# Recognition of a DUF4363 family protein by a helical minibinder

The target is a bacterial protein of the DUF4363 family, possibly a single domain of it.

Target sequence: MKQFISLSLLLFLIITTTSQAGNFSEEAGIMYIQSHMANEMLYSCEKLSPEFAKVNEMLIANWKANNKNTLKVGKKFSDHDAKTQGYKFEEMLAKQKKQILDKTNKMEGQKLADQCALALSVFMRETFK

The site is mostly helical and draws on two stretches of the target, L48 to N62 and G109 to K129. A 63-residue minibinder faces it with its first and third helices.

Starting binder: MIDELLNQIIKMLRSDEALEELHKEYEEKIKDLLENGSKEEKAEFAEFMLKKIIQVKHESMQQ

Predicted complex (target, then binder):
């Protein structure tokens, strides 16, 4: 029970936390985390079809370029949060990446398709504004 | 940028037999958007088309 909640909740929290952020700095912090694990978030698409690798590359690059100022704010928030909460960013990030990849590697069928669509929505929404 | 993404989507549609019907269905729409579409219209269509591709690829994997 707790393990299922942890894996599904982590993926849900990454996407939902972006929607739940109440202020710009928190939203920027979430985007900063996403910028470091974008490949892992979009890996479900590449698993469905290798042709998504190039699409993912293009989406990530354009998303980062369009949000570069927000990502600078996000870095400041993330650095402050890590210090205040007493965690190391790199260790937290590595754990989240592993969790997403482990989860995605077990996904098949509609679950995999749904995960890909959700991740694309994140990176498409901010890419071409 | 968005034109490059649309061209990559077209490349995907042409390179995969599972996507042939989807390509035929939207071929004229894609052509119109490349010539006459706004940046926003192109982006909305690109997301729509990528999600369609996801679904078709999912269905082709189910056998």
């Amino acid at each position: 029970m707790k393990q299922f909640i942890s894996l599904s909740l982590l993926l849900f929290l990454i996407i939902t936390t972006t929607s739940q952020a109440g202020n710009f700095s928190e939203e920027a912090g979430i985007m900063y985390i996403q910028s470091h694990m974008a490949n892992e978030m979009l890996y479900s698409c590449e698993k469905l079809s290798p042709e998504f690798a190039k699409v993912n590359e293009m989406l990530i690059a354009n998303w980062k370029a369009n949000n570069k100022n927000t990502l600078k704010v996000g870095k400041k928030f993330s650095d402050h949060d890590a210090k205040t909460q007493g965690y190391k960013f790199e260790e937290m990030l590595a754990k989240q990446k592993k969790q997403i990849l482990d989860k995605t590697n077990k996904m098949e069928g509609q679950k995999l398709a749904d995960q890909c669509a959700l991740a694309l929505s994140v990176f498409m929404r901010e890419t071409f504004k | 940028m968005i034109d490059e993404l649309l061209n990559q989507i077209i490349k995907m549609l042409r390179s995969d037999e599972a996507l042939e019907e989807l390509h035929k269905e939207y071929e004229e729409k894609i052509k119109d958007l490349l010539e006459n579409g706004s940046k926003e219209e192109k982006a909305e269509f690109a997301e729509f088309m990528l999600k369609k591709i996801i679904q078709v690829k999912h269905e082709s994997m189910q056998q």

All structures and binding effects described here are computed, and however plausible, none has been measured. Each design is compared with the template, the best binder so far, which changes only where stated. Mutations are always in the binder, and the residues they contact belong to the target.

1. The first design combines E4Q, A46V and Q55L. The original residues only graze target M58, M124 and Q110, respectively. The result is a predicted loss. V46 rests against M124, but L55 finds no lasting partner, and binder L5 and K39 lose their contacts with M124 and F128. The added contact apparently does not repay those lost.

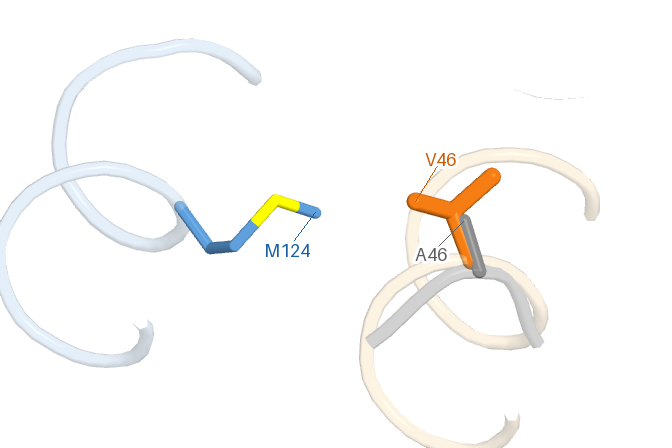
Binder mutation A46V beside target M124, with the old side chain gray, the new one orange and target residues blue. In every panel, a dashed line is a polar contact in that particular model; some don't hold up in repeat predictions, and the text doesn't count them.

2. Q8W, E47N and I54L alter a glutamine lying against target K54 and M58, a glutamate hydrogen-bonded to S121, and an isoleucine nestled among L48, F52, A113, C116, A117 and L120. Binding is predicted to weaken greatly. N47 drops the hydrogen bond, and L54 loses F52, A113 and L120. Leucine branches farther from the backbone than isoleucine and may fit this pocket poorly.

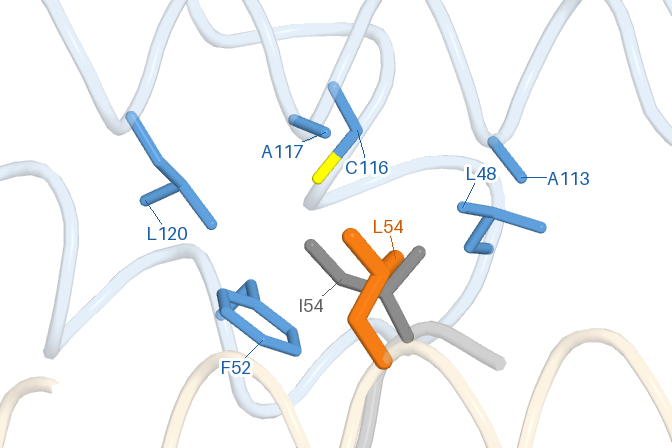
I54L among target L48, F52, A113, C116, A117 and L120.

3. Next come E4D, E47I and H58A. E4 skims target M58, E47 touches S121 and M124, and H58 meets G109 and A113 while hydrogen-bonding to Q110. The set is predicted to strengthen binding and becomes the template. I47 keeps M124, and A58 keeps only G109. A nonpolar neighbor may suit the methionine, and alanine may let the helix settle closer.

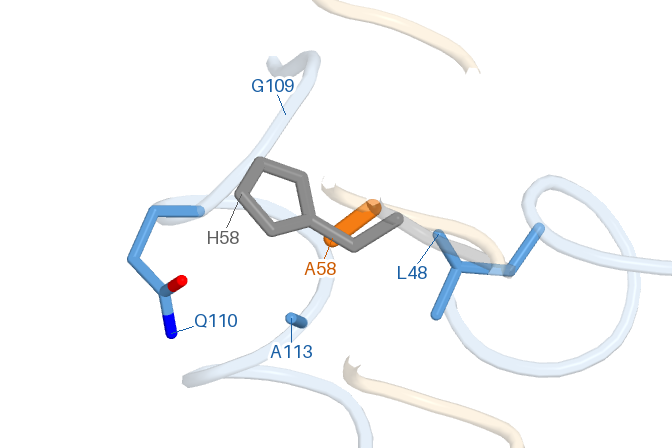
H58A with target L48, G109, Q110 and A113.

4. M1I, L5M and A58Q replace residues touching target M58, N62 and F128 (M1), V55 and F128 (L5), and G109 (A58). A large predicted loss follows. Neither I1 nor M5 holds F128. Q58 reaches Q110 and A113, but binder Q55 loses its hydrogen bond to Q110. Both ends of the interface may be disturbed.

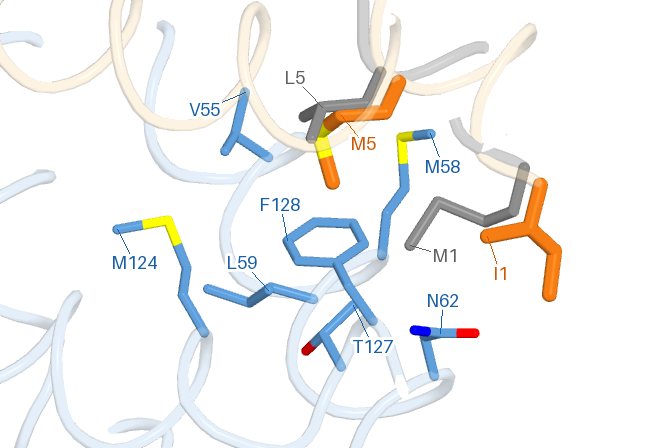
L5M and M1I near target V55, M58, L59, N62 and F128.

5. In K39R, L50F and Q62N, the outgoing lysine contacts target F128, the leucine covers F52, V55 and M124, and the glutamine brushes Q110. Predicted binding is essentially unchanged. R39 hydrogen-bonds to the backbone of F128 and K129, and F50 adds L120. The nonpolar patch seems to have room for a ring.

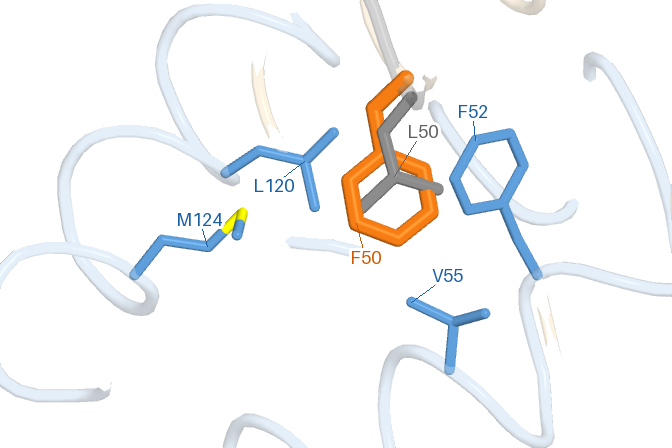
L50F against target F52, V55, L120 and M124.

6. Q8A, L50S and I54L change the residues facing target K54 and M58, the F52 and V55 patch, and the pocket around C116. Together they are predicted to weaken binding severely. The complex cannot be modelled reliably, so the new contacts are unknown. Shrinking two side chains while reshaping a third plausibly removes too much nonpolar contact.

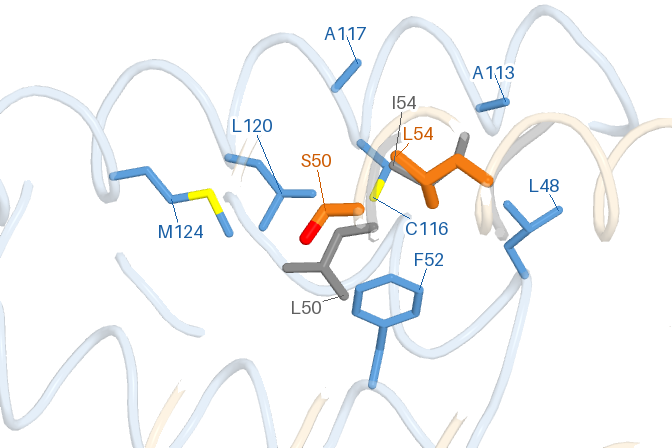
I54L and L50S with target residues including L48, F52, C116, L120 and M124.

7. M1S, I53F and K57Y act where M1 meets target M58, N62 and F128, I53 meets F52, and K57 meets L48 and S49. There is no appreciable predicted change. Both new rings touch F52, but binder M12 and L50 let go of it, so the contacts may simply be traded.

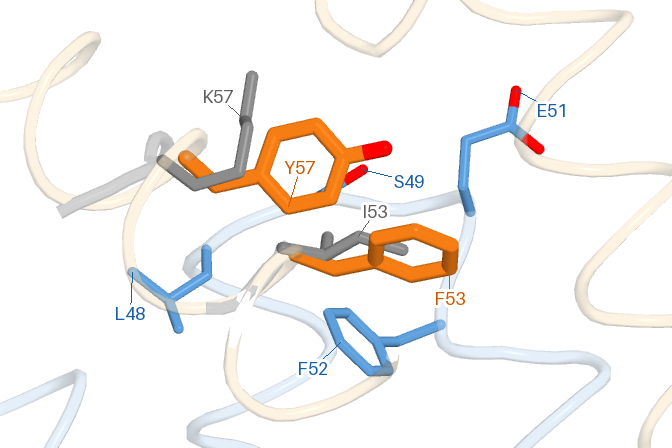
K57Y and I53F beside target L48, S49, E51 and F52.

8. This design carries I2E, Q8W and K39N. I2 and K39 both lean on target F128, and Q8 on K54 and M58. Binding is predicted to weaken. W8 adds V55 and a hydrogen bond to the E51 backbone, but E2 and N39 both disengage. Uncovering F128 probably costs more than the tryptophan supplies.

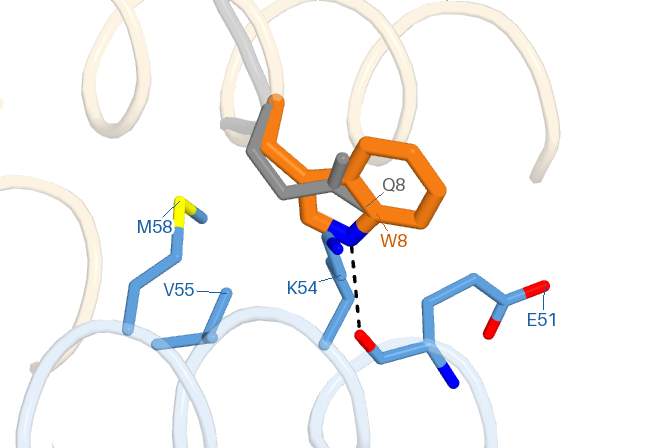
Q8W with target E51, K54, V55 and M58.

9. A43N, I53A and Q55T replace a faint contact with target F128, a firm one with F52 and the hydrogen bond to Q110. The outcome is a predicted loss. N43 bonds to the F128 backbone, while A53 and T55, perhaps too short, have no stable partners.

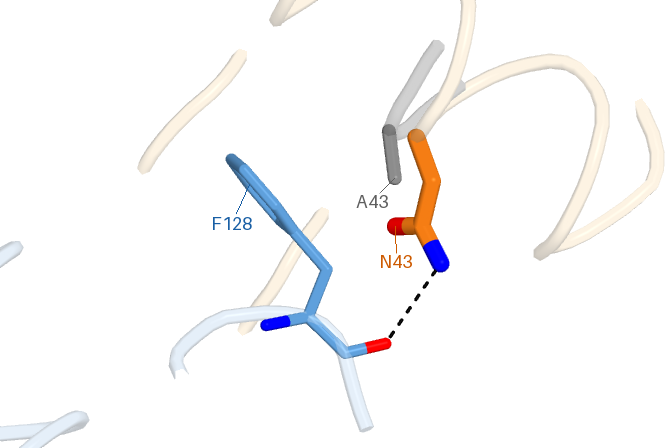
A43N next to target F128.

10. Q8D, I47M and Q55H change residues that engage target K54 and M58, M124, and Q110, respectively. These mutations are predicted to weaken binding. D8 forms a salt bridge with K54 but leaves M58, M47 spreads to L120 and S121, and H55 only grazes Q110. An exposed ion pair may be poor compensation for the contacts surrendered.

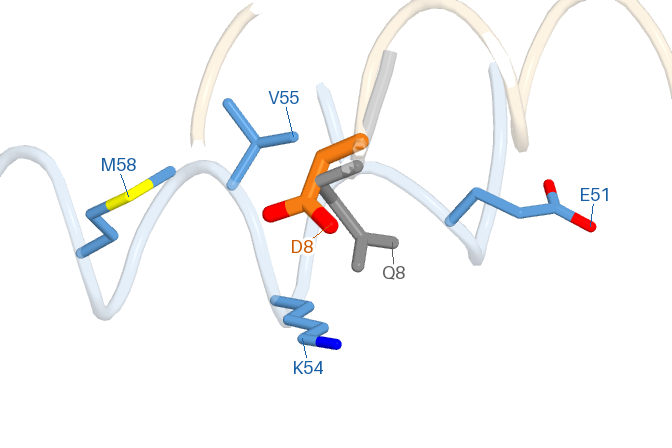
Q8D with target E51, K54, V55 and M58.

11. I47R, L50W and Q55N involve the two residues adjoining target M124 and the one bonded to Q110. The predicted loss is large. R47 keeps M124, W50 touches the same residues as F50 in design 5, and N55 loses the bond. Tryptophan may be too bulky, or arginine unwelcome so near target R125.

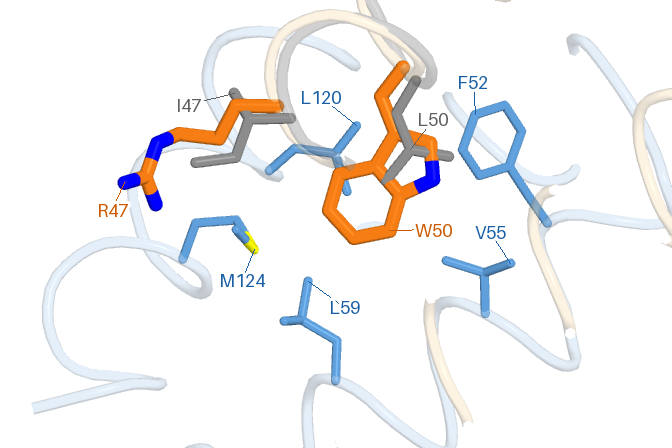
L50W and I47R with target F52, V55, L59, L120 and M124.

12. With M1L, I2V and K57R, two residues touching target F128 change along with one touching L48 and S49. Weaker binding is predicted. R57 gains a hydrogen bond to the L48 backbone, but neither L1 nor V2 reaches F128, again suggesting that this ring benefits from cover.

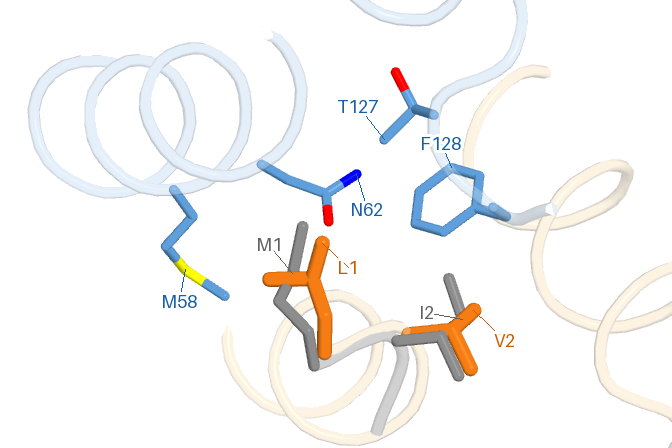
M1L and I2V near target M58, N62, T127 and F128.

13. K39R, I47V and I54Y alter the partners of target F128, M124 and the C116 pocket. They bring a large predicted loss, and no dependable bound arrangement emerges. Tyrosine could well overfill the pocket, although the smaller V47 may contribute.

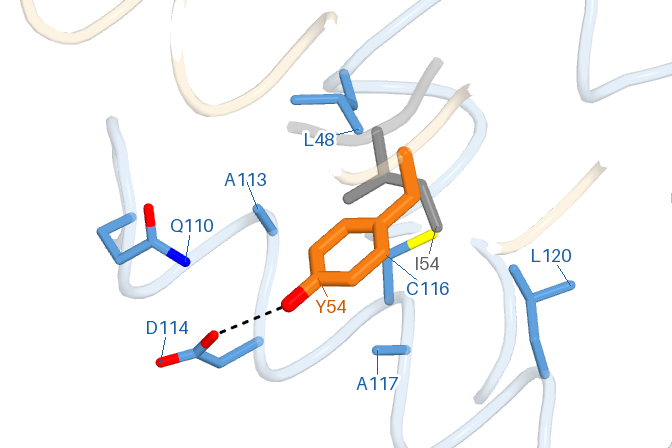
I54Y among target residues including L48, A113, C116, A117 and L120.

14. I53F, Q55R and A58K replace residues contacting target F52, Q110 and G109, respectively. Binding is predicted to weaken sharply. F53 adds S49 and K58 forms a salt bridge with D114, while R55 has no settled partner. As in design 4, a longer residue at 58 accompanies the loss of the Q110 bond, which may reflect crowding.

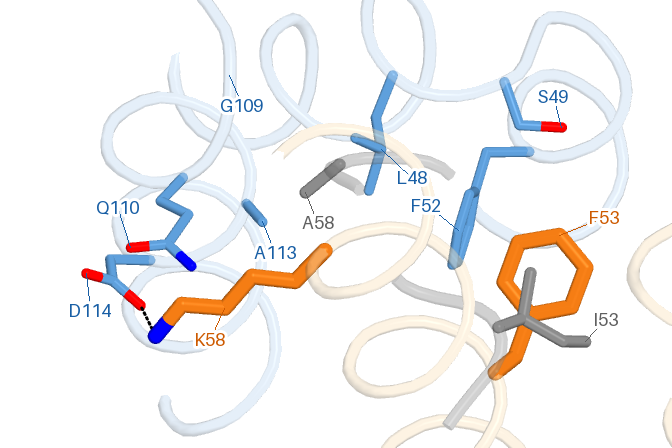
A58K and I53F with target residues including S49, F52, Q110, A113 and D114.

15. Here the mutations are K39Y, K57R and Q62M. K39 touches target F128, K57 touches L48 and S49, and Q62 skims Q110. A large predicted loss results. Y39 and R57 keep their partners and add hydrogen bonds to the backbone of T127 and L48, so the contacts do not explain it.

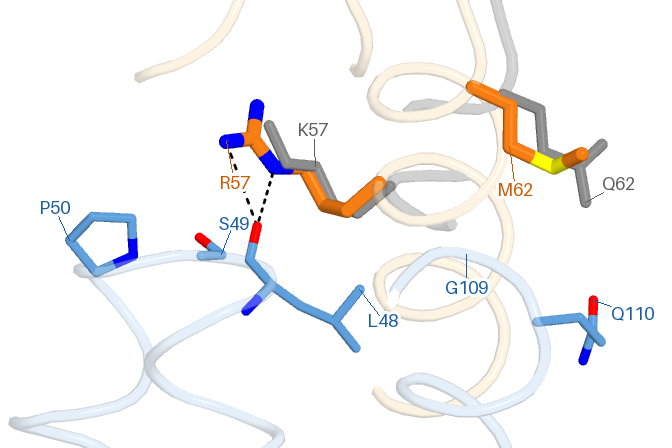
K57R and Q62M near target L48, S49, P50, G109 and Q110.

16. K39Q, I54M and Q62L change the lysine on target F128, the pocket isoleucine and the glutamine near Q110. They are predicted to weaken binding considerably. Q39 leaves F128, M54 exchanges A113 for A117, and binder Q55 loses its bond. Flexible methionine may fill the pocket less snugly than isoleucine.

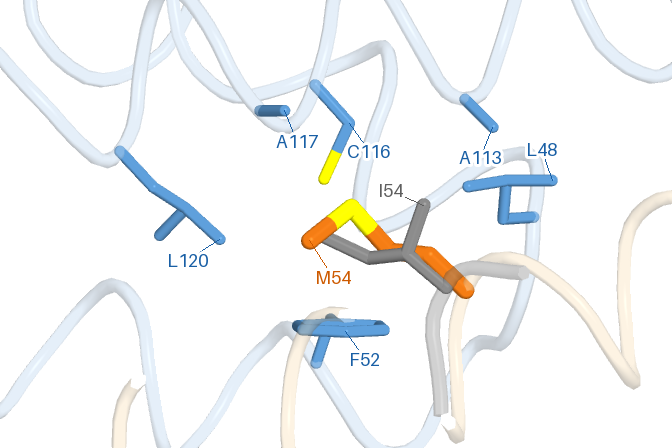
I54M among target L48, F52, A113, C116, A117 and L120.

17. M1P, K11E and Q55Y replace the methionine on target M58, N62 and F128, a lysine without a regular partner, and the glutamine bonded to Q110. This gives a predicted gain and a new template. P1 retains F128, and E11 remains unpaired. Y55 lies over Q110 and A113 and hydrogen-bonds to D114, a combination of surface cover and polar reach that may account for the gain.

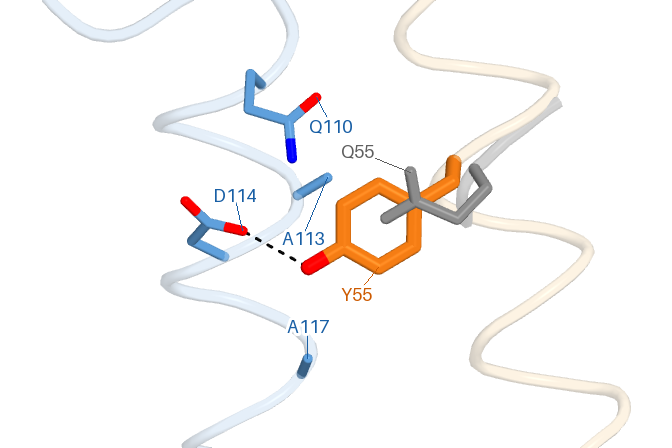
Q55Y with target Q110, A113, D114 and A117.

18. Q8L, A43V and L50Y change residues that contact target K54 and M58, brush M124 and F128, and cover F52, V55 and L120. The design is predicted to strengthen binding and becomes the template. L8 adds V55, V43 settles against F128, and Y50 keeps the leucine's partners. Fuller nonpolar coverage is the likely reason, though no single mutation can be credited.

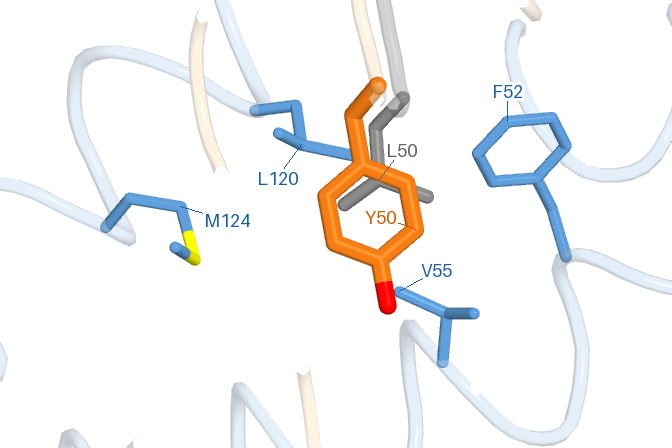
L50Y against target F52, V55, L120 and M124.

Design 18 is the best overall, with a confidently modelled interface and a large predicted gain over the start. It carries M1P, E4D, Q8L, K11E, A43V, E47I, L50Y, Q55Y and H58A.

Final binder: PIDDLLNLIIEMLRSDEALEELHKEYEEKIKDLLENGSKEEKVEFAIFMYKKIIYVKAESMQQ

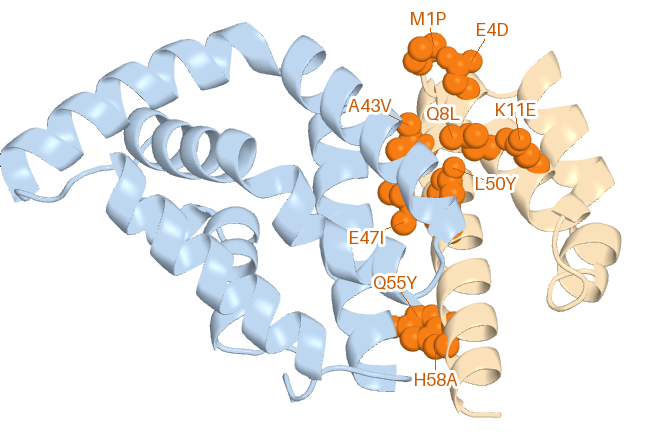
The final complex, with the target pale blue, the binder pale orange and side chains that differ from the start shown as orange spheres.

Because every design changes several residues, preferences at single positions remain inferences. The predictions favor a nonpolar center: isoleucine at binder position 54 for the pocket lined by target L48, F52, A113 and C116, tyrosine at 50 over F52, V55 and L120, and isoleucine at 47 against M124. They favor leucine at 8 beside target V55 and M58, and cover for F128 from binder I2, L5, K39 and V43. Near target G109 and D114, they favor a small residue at 58 and tyrosine at 55. Salt bridges edge the final model, joining binder E11, E44 and K57 to target K54, R125 and E51.

The predictions disfavor replacing binder I54, putting serine or tryptophan at 50, lengthening residue 58, and giving up nonpolar contact with target F52, M58 or F128 for an exposed hydrogen bond or salt bridge.